The starting design is a 94-residue minibinder that lays two helices against its target, the bifunctional DNA-binding transcriptional regulator and antitoxin of a YhaV-PrlF toxin-antitoxin module from Streptomycetaceae.

Target sequence: MDGLPASVDHDILAHRSIAAIATIRETLGCTVHQAVDAYARRYEELRRDRPGDFRQELRGDRPKDFRPSPEE

Starting binder: SFKELEKLLEKILNLLVKFENLINSAVDPELAARVFEKFMARFLKLVKLVRKNKEAKASEKIIEKIKKILIKTLKEIKKTLKEFQKIDAELRAN

A model of the two together, with the target as the first chain:
Amino acid sequence: MDGLPASVDHDILAHRSIAAIATIRETLGCTVHQAVDAYARRYEELRRDRPGDFRQELRGDRPKDFRPSPEE
Amino acid sequence: SFKELEKLLEKILNLLVKFENLINSAVDPELAARVFEKFMARFLKLVKLVRKNKEAKASEKIIEKIKKILIKTLKEIKKTLKEFQKIDAELRAN
């Protein structure tokens, strides 16, 4: 797959999901849903192949499922 | 038509790019990030909804319902983005 600019990977690794999707759509001239699918596939590839390259966090949107809650 | 739904999804995507870009410079970046995340999650669900109904060859009545949801979402994001931009402009004018 030689159609995606390196900035897509950089955006994915930096947790800029919407920027990555927008770049994929513009570069491939595809539909929004096709760009979302391509993003998801590339995200999973990077997570498997380069997990250490993901930024720790750029803001508070990393997994925040964990809450300080009295119920647990 | 589904072509019109795809154009609306594209408009929403473009607004979300602008929203994502302003988060770090917003007066309250944590609030901006939370609001952005809610809109991003809704956008992704709407992308799946449009795709599903296109594959199912949904009726024109269903397409019109989805169109209204997309327009409402677009208006909400546009309004919210303008509010964040207005706050930033007012602070810089001081």

The binder's Leu13, Leu16 and Val17 on helix 1, and Phe36, Met40 and Phe43 on helix 2, gather around target Ile18. Binder Leu9, Leu44 and Val47 meet target Val32, Val36 and His33, respectively. Salt bridges join binder Glu10 to target Arg25 and binder Arg51 to target Asp37.

Every structure and outcome here is computed, and none comes from an assay. Each variant makes substitutions in the best binder so far, the incumbent, and is compared with it.

Problem. On helix 2, Glu30 has no lasting target contact, while Met40 rests against target Ile18. Glu30Lys/Met40Lys: keep or toss, binding-wise?

Solution. Keep; predicted binding improves greatly, and this becomes the incumbent. The binder shifts, and Lys40 hydrogen-bonds to target Ser17 while still touching Ile18. Lysine's long hydrocarbon stem and polar tip plausibly suit that pair. Lys30 makes no steady contact, though this variant alone cannot separate the two substitutions.

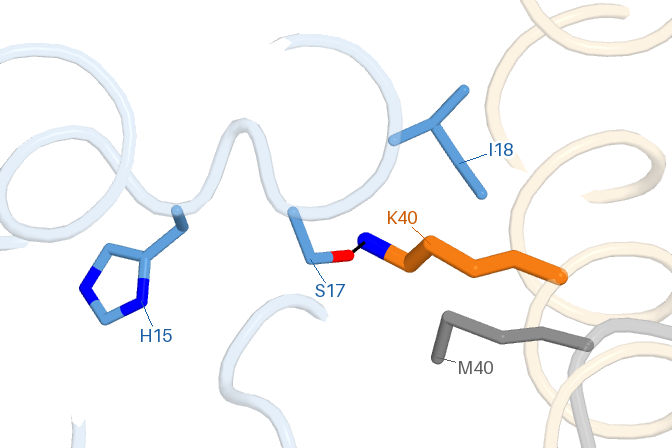
Met40Lys beside target His15, Ser17 and Ile18, with the old side chain gray, the new one orange and target residues blue. Here and below, any dashes link polar atoms that lie close in one sampled model; the discussion ignores those that don't recur across predictions.

Problem. Glu20 on helix 1 grazes target Arg16, Ile18 and Ala19; Arg51 on helix 2 hydrogen-bonds to target His33 and pairs with Asp37. Statement: Glu20Arg/Arg51Leu would impair recognition of the target. True?

Solution. True, modelled recognition is impaired, and the incumbent stays. Arg20 brings positive charge near target Arg16. Leu51 still touches target His33 but cannot pair with Asp37, and binder Glu10 loses its salt bridge too. Either substitution could be responsible for the decline.

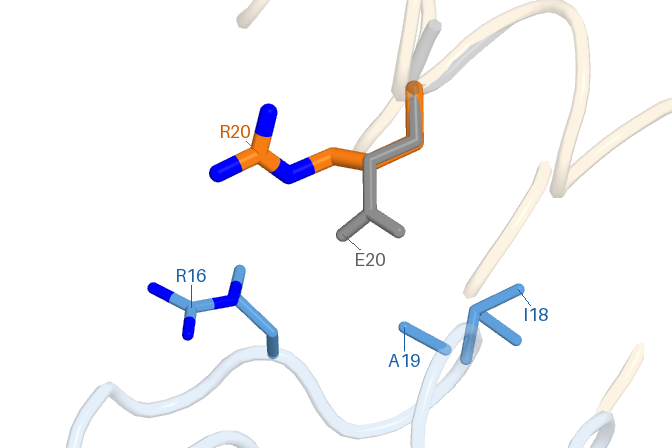
Glu20Arg with target Arg16, Ile18 and Ala19.

Problem. Leu13 on helix 1 nestles against target Ile18, Ile21 and Ala22. So if I introduce Leu13Asp, does binding go down?

Solution. Yes, predicted binding drops sharply, and the binder can no longer be placed reliably. The likely cost is burying a charged carboxylate among nonpolar side chains that cannot replace its water.

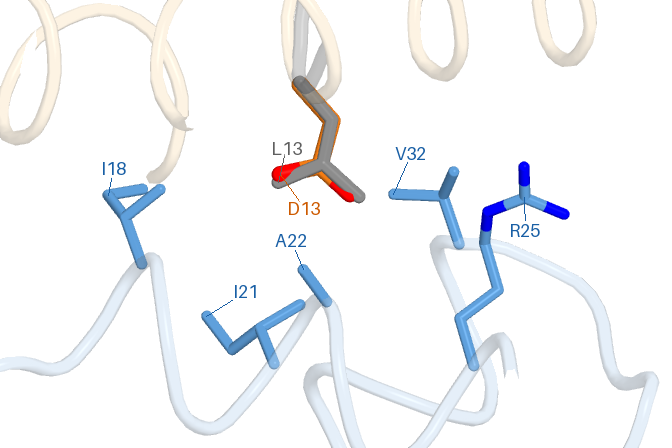
Leu13Asp laid onto the earlier design's pose, with target Ile18, Ile21, Ala22, Arg25 and Val32.

Problem. Glu6, early in helix 1, touches target Thr31 and Val32 and hydrogen-bonds to the latter's backbone. Suppose someone swaps in Glu6Tyr. Is that an upgrade for binding?

Solution. No, the prediction is more of a wash, so Glu6 stays. In a shifted pose, Tyr6 leans on target His33 and hydrogen-bonds to it, perhaps making up for the contacts surrendered.

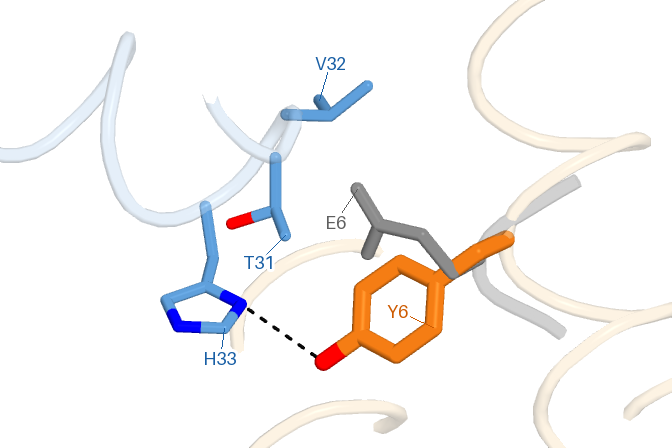
Glu6Tyr with target Thr31, Val32 and His33.

Problem. Return to Leu13, seated against target Ile18, Ile21 and Ala22. Leu13Tyr: keep or toss?

Solution. Toss; computed binding is far worse. With no trustworthy pose, we can only infer that this nonpolar patch has trouble accommodating tyrosine's hydroxyl-tipped ring.

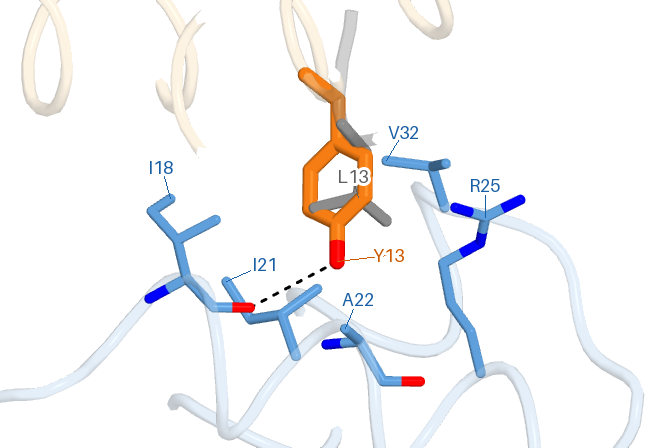
Leu13Tyr with target Ile18, Ile21, Ala22, Arg25 and Val32.

Problem. Glu6 still lies against target Thr31 and bonds to the backbone of Val32. Statement: Glu6Lys would impair recognition. True?

Solution. True, predicted recognition suffers. Lys6 only brushes target Thr31, and the binder moves so that its Val47, Val50 and Arg51 gain contacts with target His33. Lysine's side chain cannot accept a backbone hydrogen bond as glutamate's does, and those gains apparently fail to compensate.

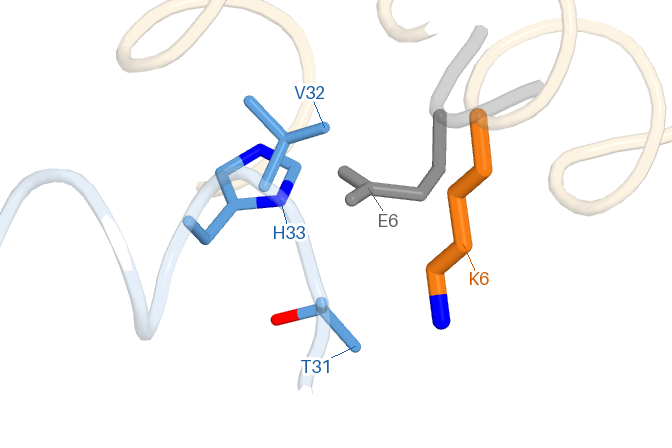
Glu6Lys with target Thr31, Val32 and His33.

Problem. Consider again Leu13 and its target neighbors Ile18, Ile21 and Ala22. If I introduce Leu13Phe, does binding go down?

Solution. No, it is predicted to hold steady, and the incumbent keeps leucine. Phe13 retains those neighbors and also reaches target Arg25 and Val32, while nearby contacts rearrange. A ring evidently fits, which suggests that tyrosine's difficulty is its hydroxyl.

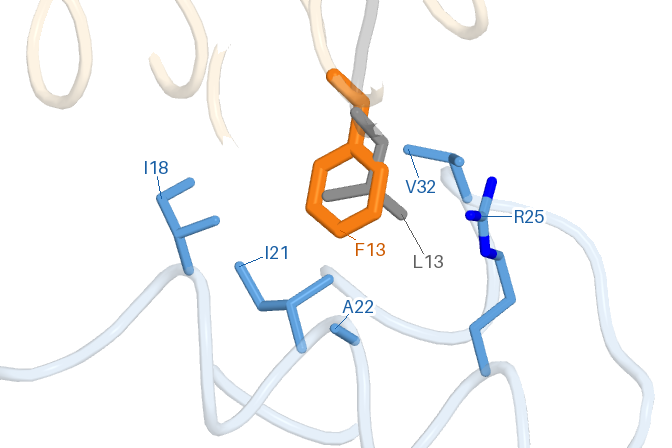
Leu13Phe with target Ile18, Ile21, Ala22, Arg25 and Val32.

Problem. Glu6 meets target Thr31 and Val32, and Phe36 on helix 2 flanks target Ile18. Suppose someone swaps in Glu6Lys/Phe36Tyr. An upgrade?

Solution. No, a large predicted downgrade. The pose shifts, with helix 2 gaining contacts to target His33. Lys6 touches target Thr31 without the backbone bond, and Tyr36 stays on target Ile18. Glu6Lys is already harmful alone, but the contacts do not explain why the pair fares worse.

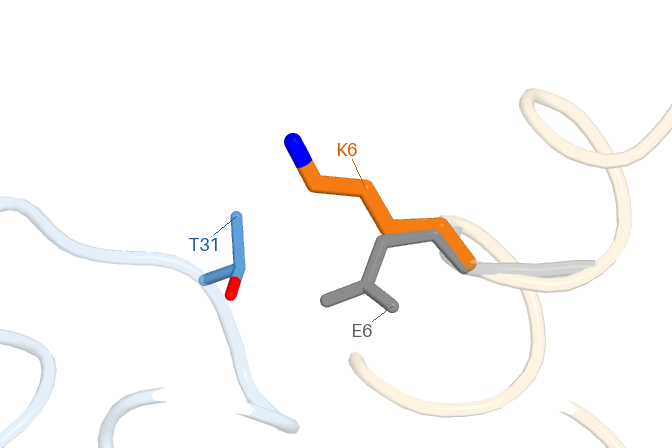
Glu6Lys near target Thr31, with the old binder laid onto the new pose.

Problem. Val47 on helix 2 sits against target His33 and Val36. Val47Tyr: keep or toss?

Solution. Toss; modelled binding worsens greatly. Tyr47 keeps both neighbors and adds hydrogen bonds with target His33 and Asp37, and binder Lys40 reaches target Phe66. However, binder Leu44 leaves target Val36. The bulky ring may disturb the close fit of helix 2.

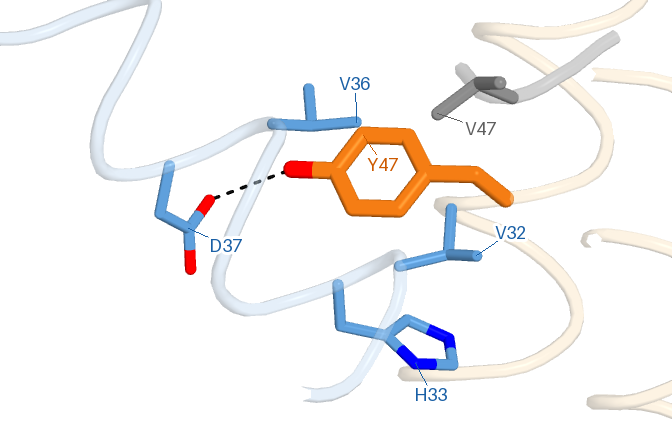
Val47Tyr with target Val32, His33, Val36 and Asp37.

Problem. Lys54, farther along helix 2, makes no consistent target contact. Statement: Lys54Tyr would impair recognition. True?

Solution. Not true; predicted recognition improves, and Tyr54 joins the incumbent. It makes no consistent contact either, but the pose adjusts, and binder Val47, Val50 and Arg51 gain contacts with target His33. The benefit may be indirect. Similar gains accompany Glu6Lys, so they cannot be the whole explanation.

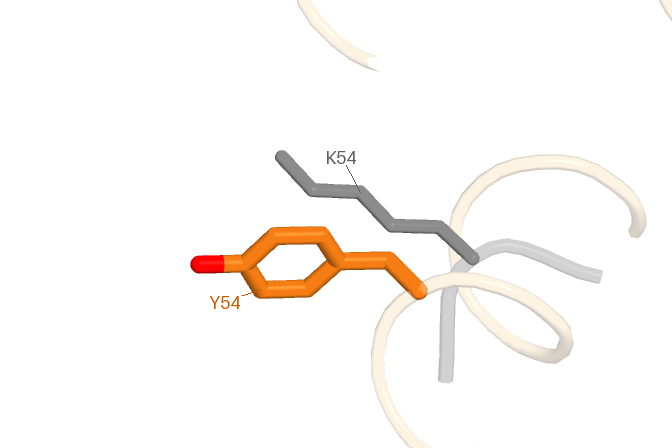
Lys54Tyr, with no target residue close enough to be drawn.

Problem. Leu13 covers target Ile18, Ile21 and Ala22, while Ala33 on helix 2 has no steady partner. If I introduce Leu13Tyr/Ala33Thr, does binding go down?

Solution. Yes, computed binding falls steeply, leaving no dependable pose. Leu13Tyr does the same alone in the previous incumbent, so it is the probable cause, and Thr33 offers no evident rescue.

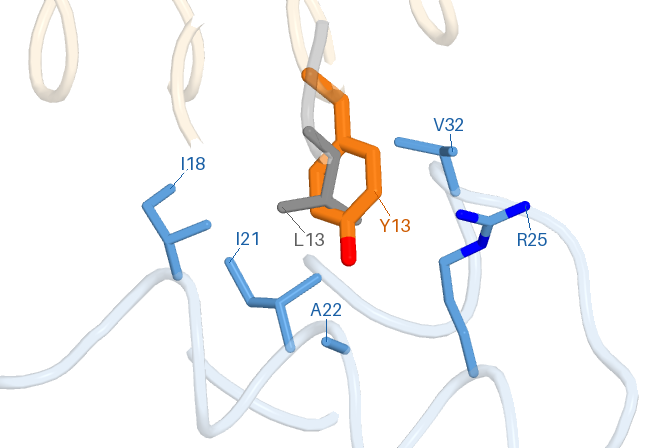
Leu13Tyr amid target Ile18, Ile21, Ala22, Arg25 and Val32.

Problem. Asn14 on helix 1 skims target Arg25; Lys40 bonds to target Ser17 and lies along Ile18. Suppose someone swaps in Asn14Trp/Lys40Tyr. Is that an upgrade?

Solution. No, a severe downgrade in the prediction, with the binder's placement uncertain. Losing lysine's hydrogen bond or crowding the interface with large rings could explain it, but neither substitution is tested alone.

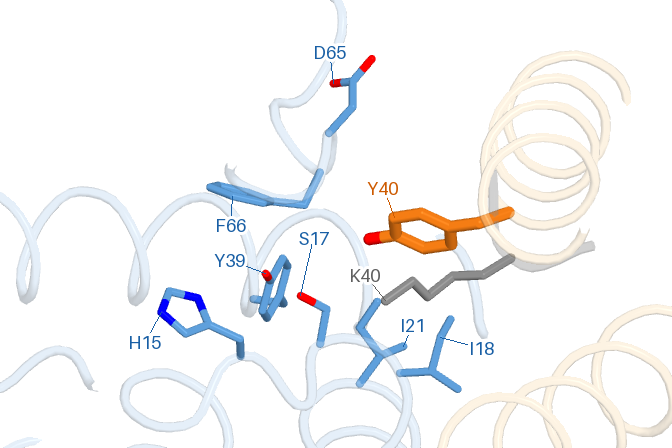
Lys40Tyr with target His15, Ser17, Ile18, Ile21, Tyr39, Asp65 and Phe66.

Problem. Leu9 on helix 1 touches target Val32. Leu9Phe: keep or toss?

Solution. Either. Predicted binding is essentially unaffected, and Leu9 stays. Phe9 touches target Val32 and His33, while binder Glu10 loses contact with that valine. This looks like an even trade at a position tolerant of either nonpolar side chain.

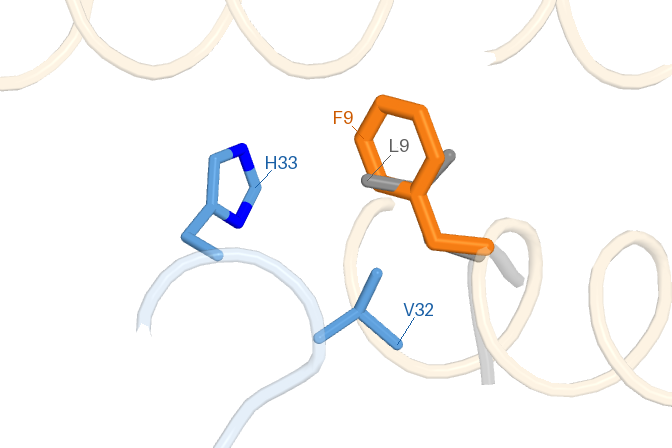
Leu9Phe with target Val32 and His33.

Problem. With Tyr54 in the binder, Glu6 hydrogen-bonds to target His33 as well as holding Thr31 and Val32. Statement: Glu6Tyr would impair recognition in this incumbent. True?

Solution. True, modelled recognition is impaired. Tyr6 again bonds to target His33, but as the pose shifts, binder Leu9 leaves target Val32, and binder Val47 and Val50 lose interactions with target His33. A previously neutral substitution now carries a cost, perhaps because this incumbent has more to lose around that histidine.

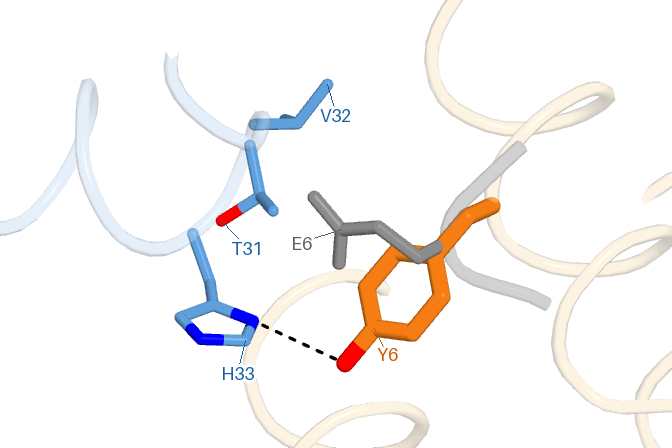
Glu6Tyr beside target Thr31, Val32 and His33.

Problem. Lys30 on helix 2 has no lasting target contact. If I restore the original residue with Lys30Glu, does binding go down?

Solution. No, computed binding holds steady, and Lys30 is retained. Glu30 finds no steady partner either. Charge here seems unimportant, which points to Met40Lys as the source of the first variant's gain.

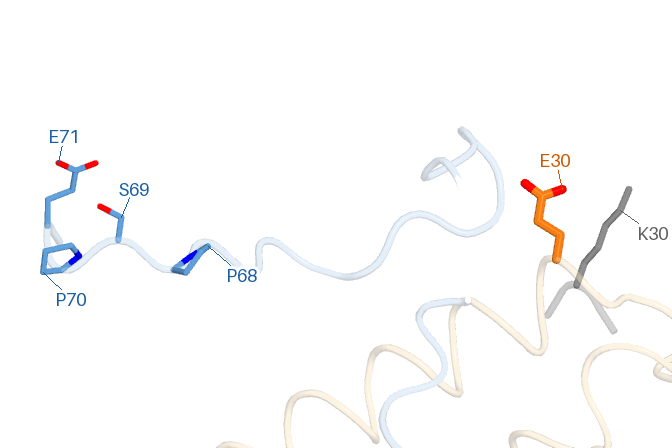
Lys30Glu with target Pro68, Ser69, Pro70 and Glu71.

Problem. Val17 on helix 1 lightly touches target Ile18 and Ala22. Suppose someone swaps in Val17Ile. An upgrade for binding?

Solution. No, a predicted downgrade. Ile17 presses on target Ala22, and binder Val47 gains contact with target Val36. The extra carbon may fit awkwardly, though the contacts reveal no clear cause.

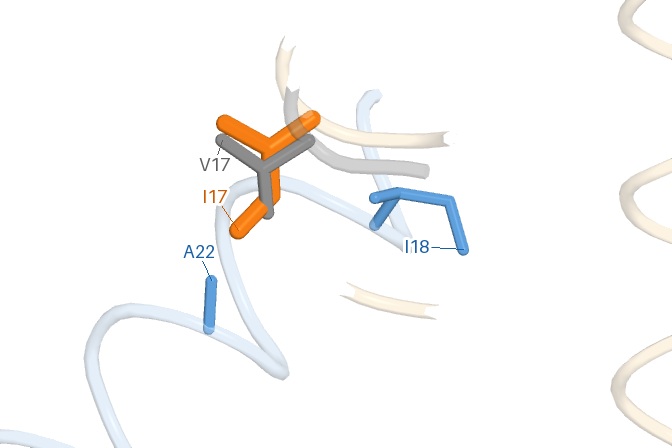
Val17Ile with target Ile18 and Ala22.

Problem. Phe36 on helix 2 rests its ring on target Ile18. Phe36Tyr alone: keep or toss?

Solution. Either. Expected binding is about the same, so Phe36 remains. Tyr36 preserves the contact, suggesting that a hydroxyl can be accommodated here, at least in this incumbent with Glu6 intact.

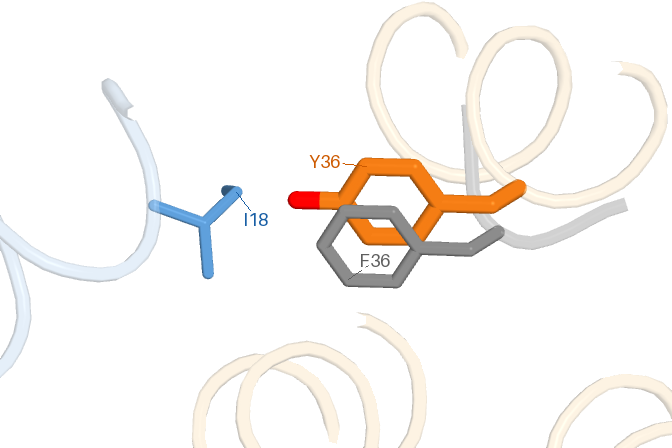
Phe36Tyr with target Ile18.

Problem. Arg51 on helix 2 touches target His33, bonds to its backbone and forms a salt bridge with Asp37. Statement: Arg51His would impair recognition. True?

Solution. Not true; predicted recognition improves, and His51 enters the incumbent. It gives up the salt bridge but lies against target His33 and hydrogen-bonds to it. The binder resettles: its Glu6 and Glu10 shed some contacts, while its Glu20 gains hydrogen bonds to the backbone of target Ser17 and Ile18. The shorter side chain may allow better seating across the interface.

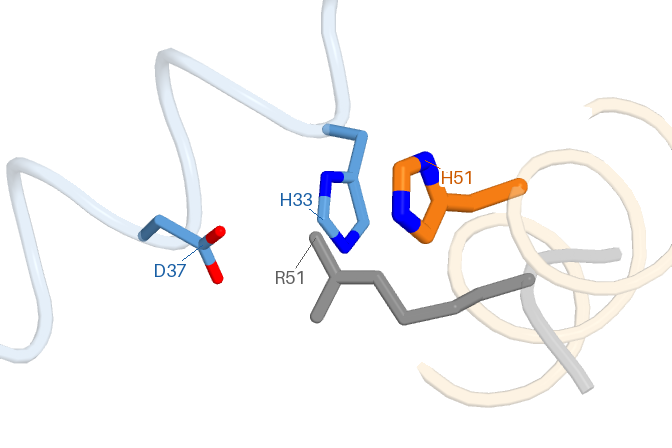
Arg51His with target His33 and Asp37.

The best design overall carries Glu30Lys/Met40Lys/Arg51His/Lys54Tyr. Its interface is confidently modelled, and its predicted binding is far better than that of the start.

Final binder: SFKELEKLLEKILNLLVKFENLINSAVDPKLAARVFEKFKARFLKLVKLVHKNYEAKASEKIIEKIKKILIKTLKEIKKTLKEFQKIDAELRAN

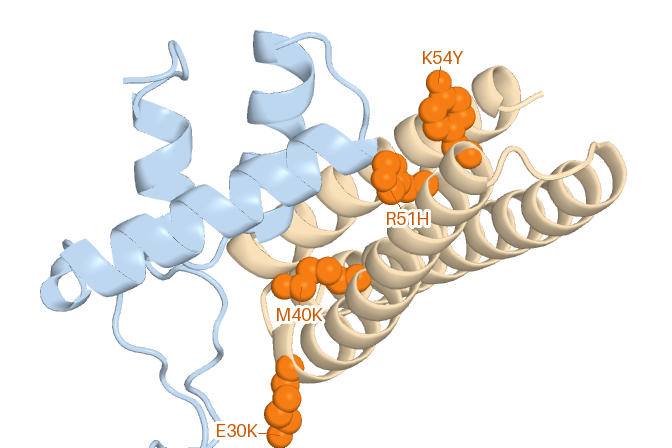
The whole final complex, with the target pale blue, the binder pale orange and side chains that differ from the start as orange spheres.

What, then, does this target want? The predictions favor a nonpolar core, with binder Leu16, Val17, Phe36 and Phe43 around target Ile18, and binder Leu13 on target Ile21 and Ala22. Binder Leu9, Leu44 and Val47 extend that surface over target Val32, His33 and Val36. Phenylalanine is tolerated at binder positions 9 and 13, without benefit.

Around this core, they favor well-placed polar groups on the binder: Lys40 for target Ser17, Glu6 and Glu20 for the target backbone, Glu10 for target Arg25, and His51 for target His33. Binder Tyr54 appears to help indirectly, while position 30 accepts either charge.

They disfavor aspartate or tyrosine at binder position 13, enlarging Val17 to isoleucine or Val47 to tyrosine, and replacing Glu6. Arginine at 20 with leucine at 51, and aromatics at both 14 and 40, also fare poorly, though only as pairs is there evidence against them. Added contacts alone do not ensure better predicted binding; what seems to matter is how the two helices sit as a whole.